# Editing a nanobody against a Myroides DUF4252 protein

The target, a DUF4252 domain-containing protein from Myroides (possibly one domain of it): MNKILHFTSIVFFALFSASMTYAQDDFAKFEKNKQINNVIVNKKMFEMMANVKVETNTDEERAYFDLIKKLTMLKVFNSSASQVKPEMKTTVNNYISTQGLKEVINKKDNNSIITIYIDKEGNSKNASQLVMFNEGIVDGQESIIMLITGQFSLDELTALTNKMKLPLGNTLKNLK

The starting binder, a 112-residue nanobody: EVQLVESGGGLVQAGGSLRLSCVASGITIGGLAMAWYRQPPGNERDWVATIGITTIDYADSVKGRFTVSRDNAKNTLYLQMNSLEPEDTATYYCWDNFYGIWGQGTLVTVSS

This is the structural model for those sequences.
Amino acid sequence: MNKILHFTSIVFFALFSASMTYAQDDFAKFEKNKQINNVIVNKKMFEMMANVKVETNTDEERAYFDLIKKLTMLKVFNSSASQVKPEMKTTVNNYISTQGLKEVINKKDNNSIITIYIDKEGNSKNASQLVMFNEGIVDGQESIIMLITGQFSLDELTALTNKMKLPLGNTLKNLK
Amino acid sequence: EVQLVESGGGLVQAGGSLRLSCVASGITIGGLAMAWYRQPPGNERDWVATIGITTIDYADSVKGRFTVSRDNAKNTLYLQMNSLEPEDTATYYCWDNFYGIWGQGTLVTVSS
């Protein structure tokens, strides 16, 4: 009985680790493309941000400081260049499919389609991965990919969006 | 200790240009929303520009004349000010939206 449970735990951990490693490789090609702007905040950067001491603390400030301690990655890629936007769409769609992410929001206006995905087993109170894709559907309209990983609720992200001016701000507020 | 230190202010004739710098220490500004404010003599602080992750916004009074940018390798925020007018005379402040921290300011005087 103990040997079976131990083996099951090891297999589960290995599968989880492989999925996360595979996920990070999909967007690396965009980091060196001069037509694609990028912002990357890794776990070490979040740890440094969380260790800064500030003298004033509101409830909102405490909320986003508590959140950034649980984040492991933020990546944002954006471009309006017509020759790279199709590749951005293909790459995010492949990532969504490979990671098994589920759609939780789809909004469309005249210029863009905004879709938000979270991990398959996640929900609004507990997620480990969020992808936002803002697809610019007219010439000159910017496309944006945002990836957030860690441990979070969608409500917790609202406080962060205001303080970092993330491209998710109003969309996340509507989920509440 | 977290500090934002502005520099590059000075006396300039109307129509001239200046570039302000804001060097951050104790924090990394890459991925943060940063802003410039200014305080004209005897007046309140006015918003000038904000640089976020994907967007840059300007006050109407400076659009087309001022440009905000940053260099993450130098941990520095910039404000390029062109076509300066006497009304641009103010102390210019760098501000970190994430931590709520102000710099000490750099004075810009635009003579007619």
């Amino acid at each position: 009985m103990n040997k079976i449970l131990h083996f099951t735990s090891i297999v589960f951990f290995a599968l989880f680790s492989a999925s996360m490693t595979y996920a990070q490789d999909d967007f690396a090609k965009f980091e060196k493309n001069k037509q694609i702007n990028n912002v990357i905040v890794n776990k070490k950067m979040f740890e440094m941000m969380a260790n800064v001491k500030v003298e004033t603390n509101t409830d909102e400030e405490r909320a986003y400081f508590d959140l950034i301690k649980k984040l492991t990655m933020l990546k944002v890629f954006n471009s309006s260049a017509s020759q790279v936007k199709p590749e951005m769409k293909t790459t995010v769609n492949n990532y969504i499919s490979t990671q098994g992410l589920k759609e939780v929001i789809n909004k469309k206006d005249n210029n863009s389609i905004i879709t938000i995905y979270i991990d398959k087993e996640g929900n609004s109170k507990n997620a480990s991965q969020l992808v936002m894709f803002n697809e610019g559907i007219v010439d000159g309209q910017e496309s944006i990919i945002m990836l957030i990983t860690g441990q979070f609720s969608l409500d917790e992200l609202t406080a962060l969006t205001n303080k970092m001016k993330l491209p998710l701000g109003n969309t996340l507020k509507n989920l509440k | 200790e977290v500090q934002l230190v502005e520099s590059g202010g000075g006396l300039v004739q109307a129509g001239g240009s200046l570039r302000l710098s804001c060097v951050a220490s104790g924090i990394t500004i890459g991925g943060l929303a940063m802003a410039w404010y200014r305080q004209p003599p005897g007046n309140e602080r006015d918003w000038v520009a904000t640089i976020g992750i994907t967007t840059i916004d300007y006050a109407d009074s400076v659009k087309g004349r001022f440009t905000v940018s940053r260099d993450n390798a130098k941990n520095t925020l910039y404000l390029q000010m062109n076509s300066l007018e006497p009304e641009d005379t103010a102390t210019y402040y760098c501000w970190d939206n994430f931590y709520g921290i102000w710099g000490q300011g750099t004075l810009v005087t635009v003579s007619s």

The site combined target helices (M49, Y64, F65, N162 to M164), strands (V39, V76, N78) and loops (V52, V54, K165, L166). The binder's CDR3 lay against the helices and the V52 loop, CDR2 reached the strands, and CDR1 touched both loops. Numbering is sequential along each chain, not by an antibody scheme.

All structures here were modelled, so every effect on binding is a prediction rather than a measurement. The starting design served as the first lead.

## Variant 1

G26H + G31I + I53L was predicted to bind worse than the start. The two CDR1 glycines had only grazed the target, while I53 in CDR2 had packed against target V39, V76, M164 and L166. No reliable pose emerged, so the contacts could not explain the loss.

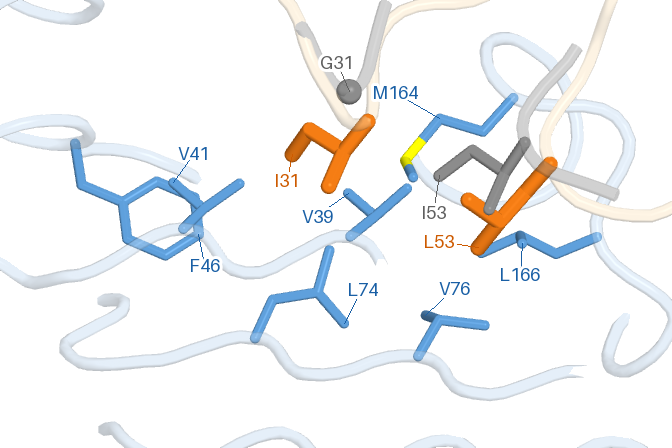
I53L and G31I near target V39, V76 and M164, with old side chains gray, new ones orange and target residues blue. Only one of the repeated predictions is pictured each time, with dashes for its possible hydrogen bonds; the description keeps to bonds found in a majority of the models.

## Variant 2

T54V + N97D + Y99M was expected to reduce affinity, and its placement was uncertain. Binder T54 had rested on target N78. In CDR3, N97 had hydrogen-bonded to the target backbone at N162 and K163, and Y99 to that at M49. Neither aspartate nor methionine normally donates such bonds.

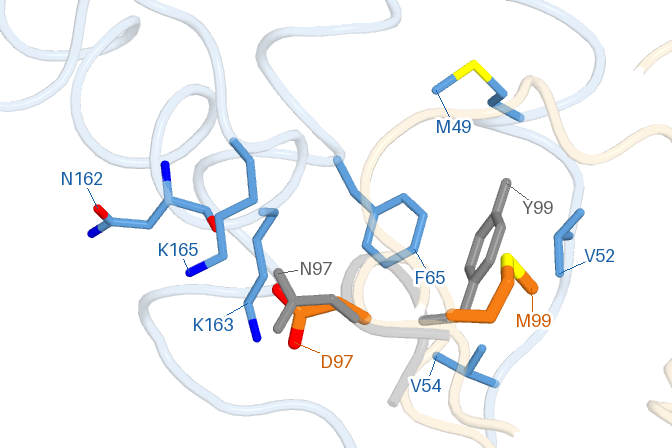
Y99M and N97D laid onto the earlier pose, near target M49, F65, N162 and K163.

## Variant 3

With N97G + Y99M, the modelled interaction got weaker and no pose could be trusted. Glycine removed the binder's amide, while methionine replaced a ring that had packed against target V52, V54 and F65. Either loss may have mattered.

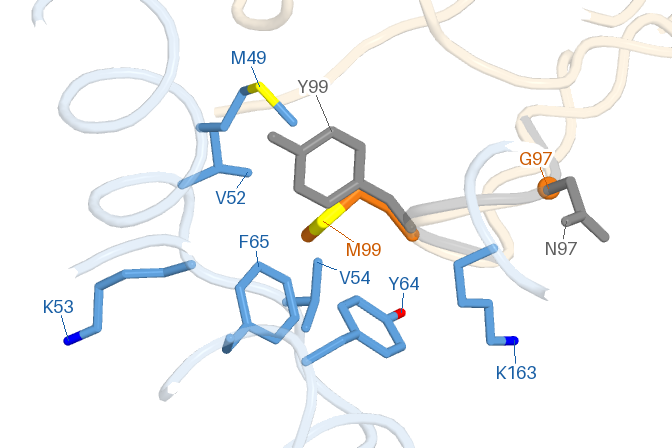
Y99M and N97G on the earlier pose, beside target V52, V54, F65 and K163.

## Variant 4

The modelled interface deteriorated with I27V + L32R + Y99N, leaving no dependable pose. In CDR1, I27 had leaned on target V52 and L32 had brushed target M49. Shortening one, charging the other and removing the CDR3 ring plausibly suited this nonpolar patch poorly.

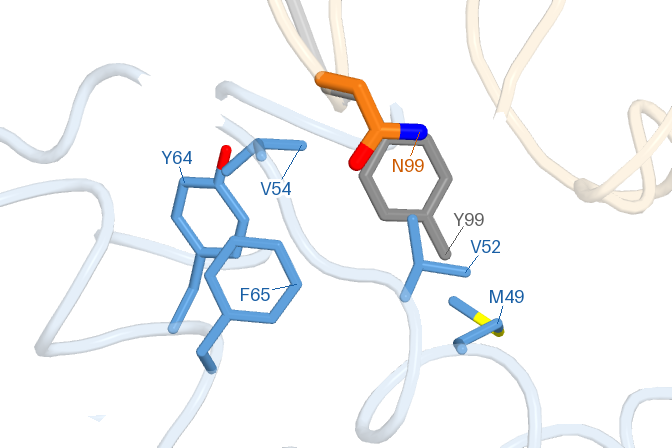
Y99N placed on the earlier pose, among target M49, V52, V54 and F65.

## Variant 5

G31Y + T54Q + Y99F was predicted to bind worse, with no convincing placement. Phenylalanine kept the binder's ring but lacked the hydroxyl that had bonded to the backbone of target M49. The larger residues near target V41 and N78 could equally have been responsible.

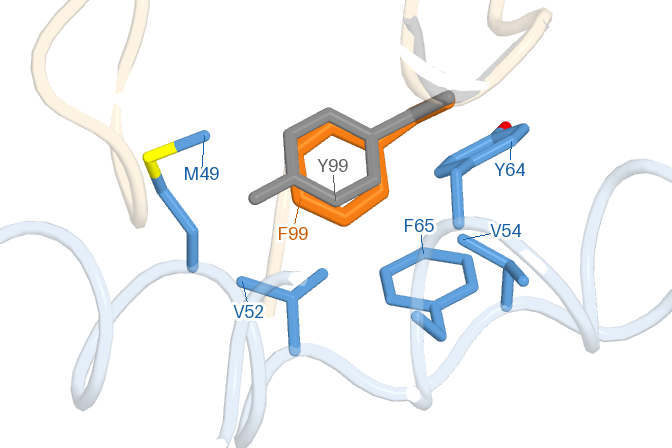
Y99F overlaid on the earlier pose, near target M49, V54 and F65.

## Variant 6

For G30F + N97W, the modelled interaction weakened and the binder found no settled position. G30 in CDR1 had made no lasting contact. Tryptophan may have been too bulky to replace the N97 bonds to the backbone of target N162 and K163.

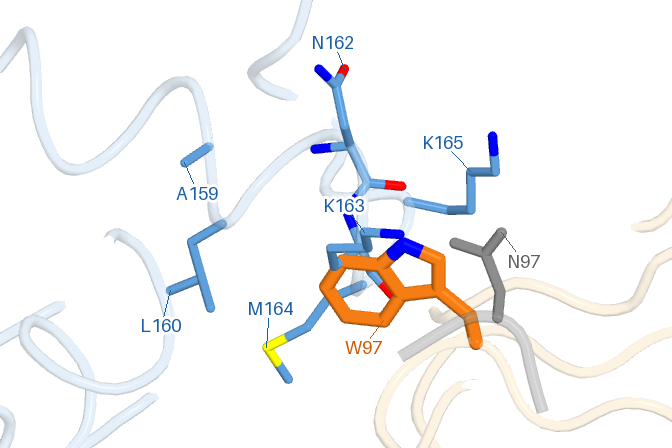
N97W set onto the earlier pose, by target N162, K163 and M164.

## Variant 7

G31R + G52S was expected to lower affinity, and its pose was unresolved. Binder G31 had lightly touched target V39, V41 and M164, an unpromising setting for a charge. G52 in CDR2 had just reached target K165.

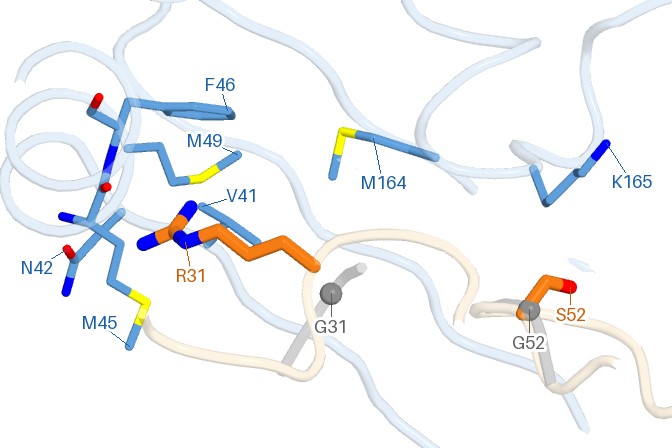
G31R and G52S on the earlier pose, near target V41, M164 and K165.

## Variant 8

T28Y + G31L + Y99K was predicted to bind far better and became the current lead. The pose shifted. In CDR1, Y28 packed against target M48 and M49, where threonine had only skimmed M48. L31 settled against target V41, F46, M49 and M164, and its backbone bonded to target Y64.

Binder K99 gave up tyrosine's contacts, instead forming a salt bridge with target E61 and a hydrogen bond to the backbone of target E55. Binder I27 and L32 gained packing on target M49, while I27 lost target V52 and A33 lost its packing on target M164 and K165. Nonpolar burial and charge pairing probably both helped, but no edit was isolated.

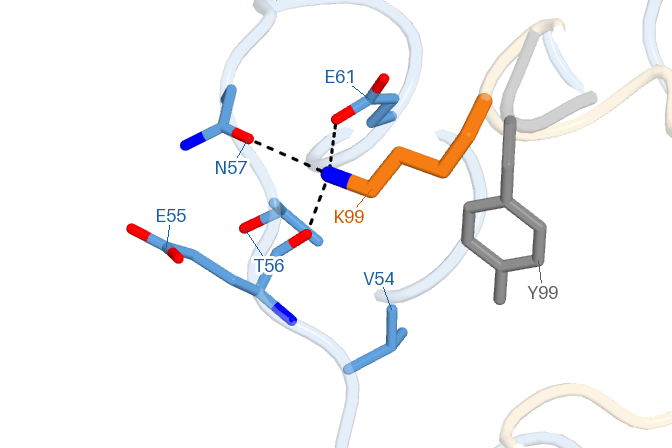
Y99K, with the old binder laid onto the new pose, near target E55 and E61.

## Variant 9

With T55W + N97H + K99L, the modelled interface deteriorated sharply from the current lead, and no reliable pose remained. Leucine could not keep the salt bridge to target E61, and histidine altered the group that had bonded to target N162 and K163. Binder T55 had been marginal, beside target K165.

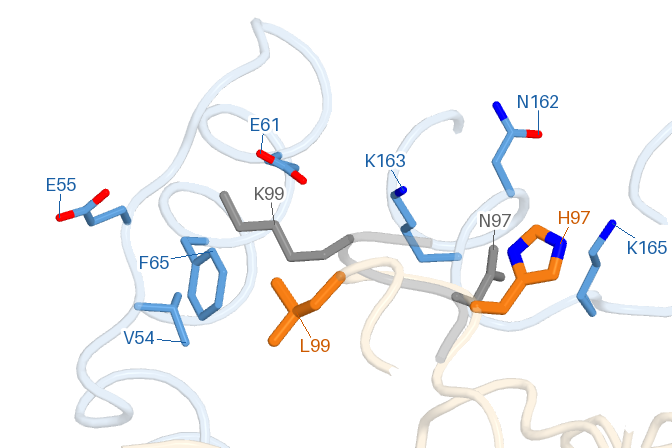
K99L and N97H near target E55, E61, N162 and K163.

## Variant 10

D57F + F98Y was expected to reduce affinity greatly, with the placement in doubt. The first edit removed a CDR2 salt bridge to target K165. The second added a hydroxyl to a CDR3 ring packed among target V54, E61, Y64, F65 and K163, perhaps with little room to spare.

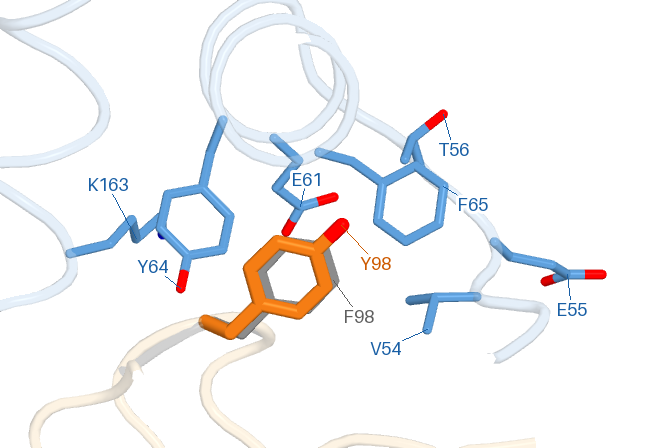
F98Y among target V54, E61, Y64 and F65.

## Variant 11

The modelled interaction got much weaker with L31G + N97S + K99F, and no pose was credible. The edits removed the leucine facing target M49, shortened the side chain bonded to target K163, and took away the charge paired with target E61. Their separate costs were unknown.

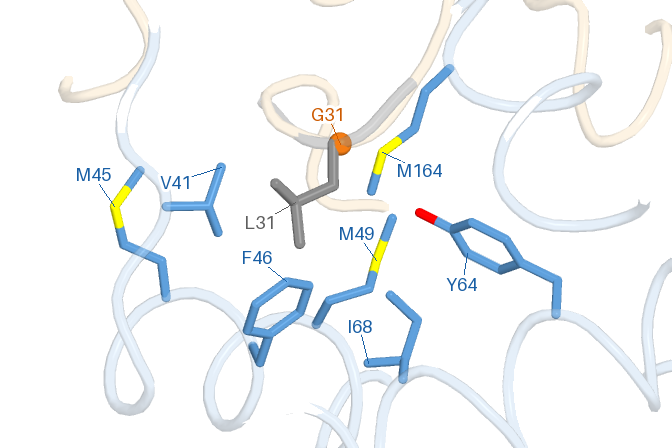
L31G laid onto the earlier pose, near target V41, F46, M49 and M164.

## Variant 12

I53L + T54V was predicted to bind better and was carried forward. Binder L53 kept isoleucine's packing and backbone bond with target M164 but lost target V39 and L166. Binder V54 touched target V76, whereas threonine had touched V39 too. The contacts did not explain the gain, though valine may suit this nonpolar strand surface better. Both edits had appeared in variants predicted to bind worse, with other partners and an earlier lead.

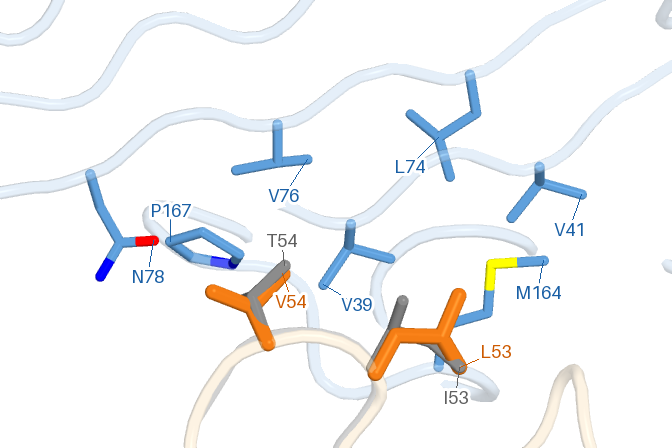
I53L and T54V beside target V39, V76 and M164.

## Variant 13

A33W + L53V + K99N was predicted to bind far worse, without a trustworthy pose. Binder A33 had formed a backbone-to-backbone bond with target K163, a close approach that tryptophan might obstruct. Valine shortened the side chain facing target M164, and asparagine removed the charge facing target E61.

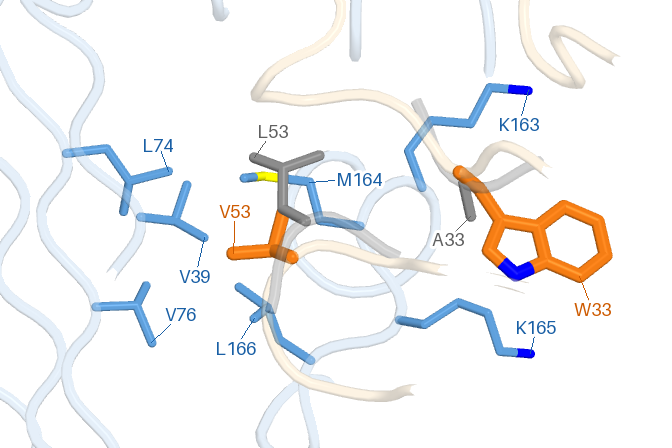
L53V and A33W near target V76, K163, M164 and K165.

## Variant 14

I27K + G52Q + T55S made the modelled interface deteriorate greatly and left the pose uncertain. Lysine put a charge where binder I27 had packed against target M49 and V54. Binder G52 and T55 had only grazed target K165, and glutamine may have crowded that spot.

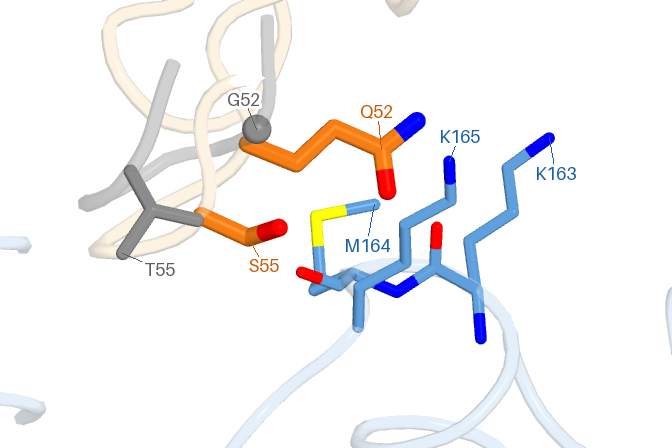
G52Q and T55S by target K163, M164 and K165.

## Variant 15

A large drop in affinity was expected for L31G + A33S + K99L, which lacked a dependable pose. As in variant 11, the binder lost both the L31 side chain and the charge paired with target E61. Serine also added polarity beside target K163.

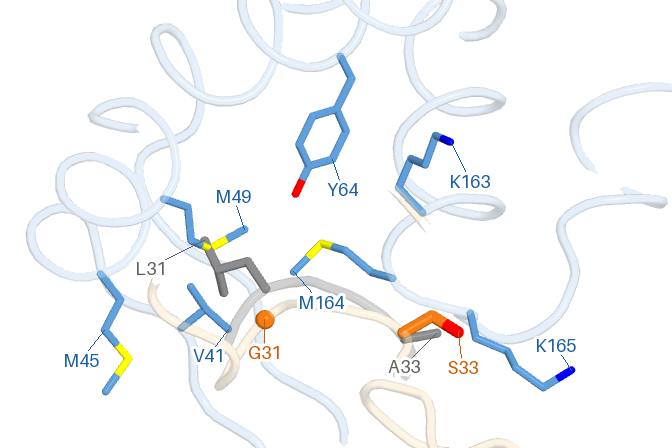
L31G and A33S near target V41, M49, K163 and M164.

## Variant 16

With G30T + G52A + T55S, the modelled interface improved, and this variant became the current lead. Binder A52 packed against target K165, which glycine had only brushed. Binder T30 lightly touched target V39 and V41, and S55 made no steady contact.

Elsewhere, binder Y28, L31 and L53 gained target V52, L160 and V76, respectively. Binder I27 lost target M49, and L31 lost target F46 and its bond to Y64. Replacing two glycines may also have steadied the loops.

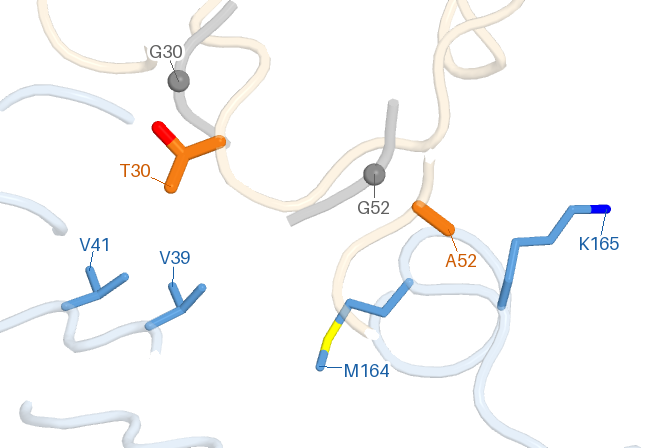
G52A and G30T near target V39, V41 and K165.

## Variant 17

A33V + L53F + V54I was predicted to bind worse. Binder F53 gained target L74 and L166 but lost M164, while I54 traded target L166 for V76. Binder V33 still touched target K165 but lacked alanine's backbone bond to K163. Binder N97 also lost its side-chain bond and packing there, and L31 exchanged target L160 for Y64. The added bulk may have eased the binder away from target K163.

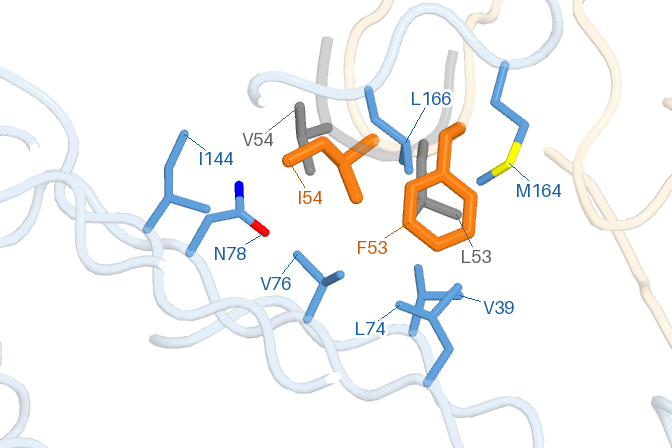
L53F and V54I against target V39, L74, V76 and I144.

## Variant 18

The modelled interaction became far weaker with G26D + Y28V + L32I, and no pose was secure. Valine could hardly span target M48, M49 and V52 as Y28 had. Isoleucine reshaped the side chain that had packed on target Y64 and K163, and aspartate put a charge near target V52 and V54.

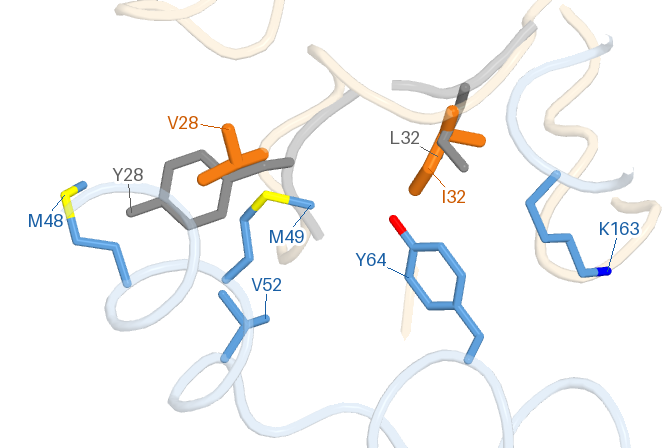
Y28V and L32I near target M48, M49, V52, Y64 and K163.

## What this target wants from a binder

The best design was variant 16, predicted with a confident interface to bind far better than the start. It carried T28Y + G30T + G31L + G52A + I53L + T54V + T55S + Y99K.

Its sequence: EVQLVESGGGLVQAGGSLRLSCVASGIYITLLAMAWYRQPPGNERDWVATIALVSIDYADSVKGRFTVSRDNAKNTLYLQMNSLEPEDTATYYCWDNFKGIWGQGTLVTVSS

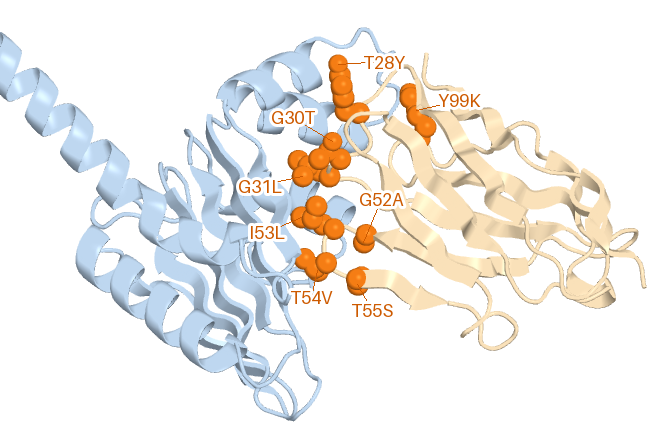
The final complex, with the target pale blue, the binder pale orange and changed side chains as orange spheres.

Because edits always came in groups, each preference is an inference. In CDR1, the predictions favored an aromatic at binder position 28 and leucines at 31 and 32, covering target M48, M49, V52, Y64, L74 and L160. In CDR2, they favored moderate aliphatic residues at 53 and 54 against target V39, V76, I144, M164 and L166, with small alanine at 52 beside target K165.

In CDR3, they favored F98 against target Y64 and F65, and lysine at 99 paired with target E61. Binder N97 and small A33 supplied hydrogen bonds to target K163.

The predictions disfavored variants that removed the K99 charge, shrank Y28 or L31, replaced N97, crowded position 33, or put charges against the nonpolar patch under CDR1.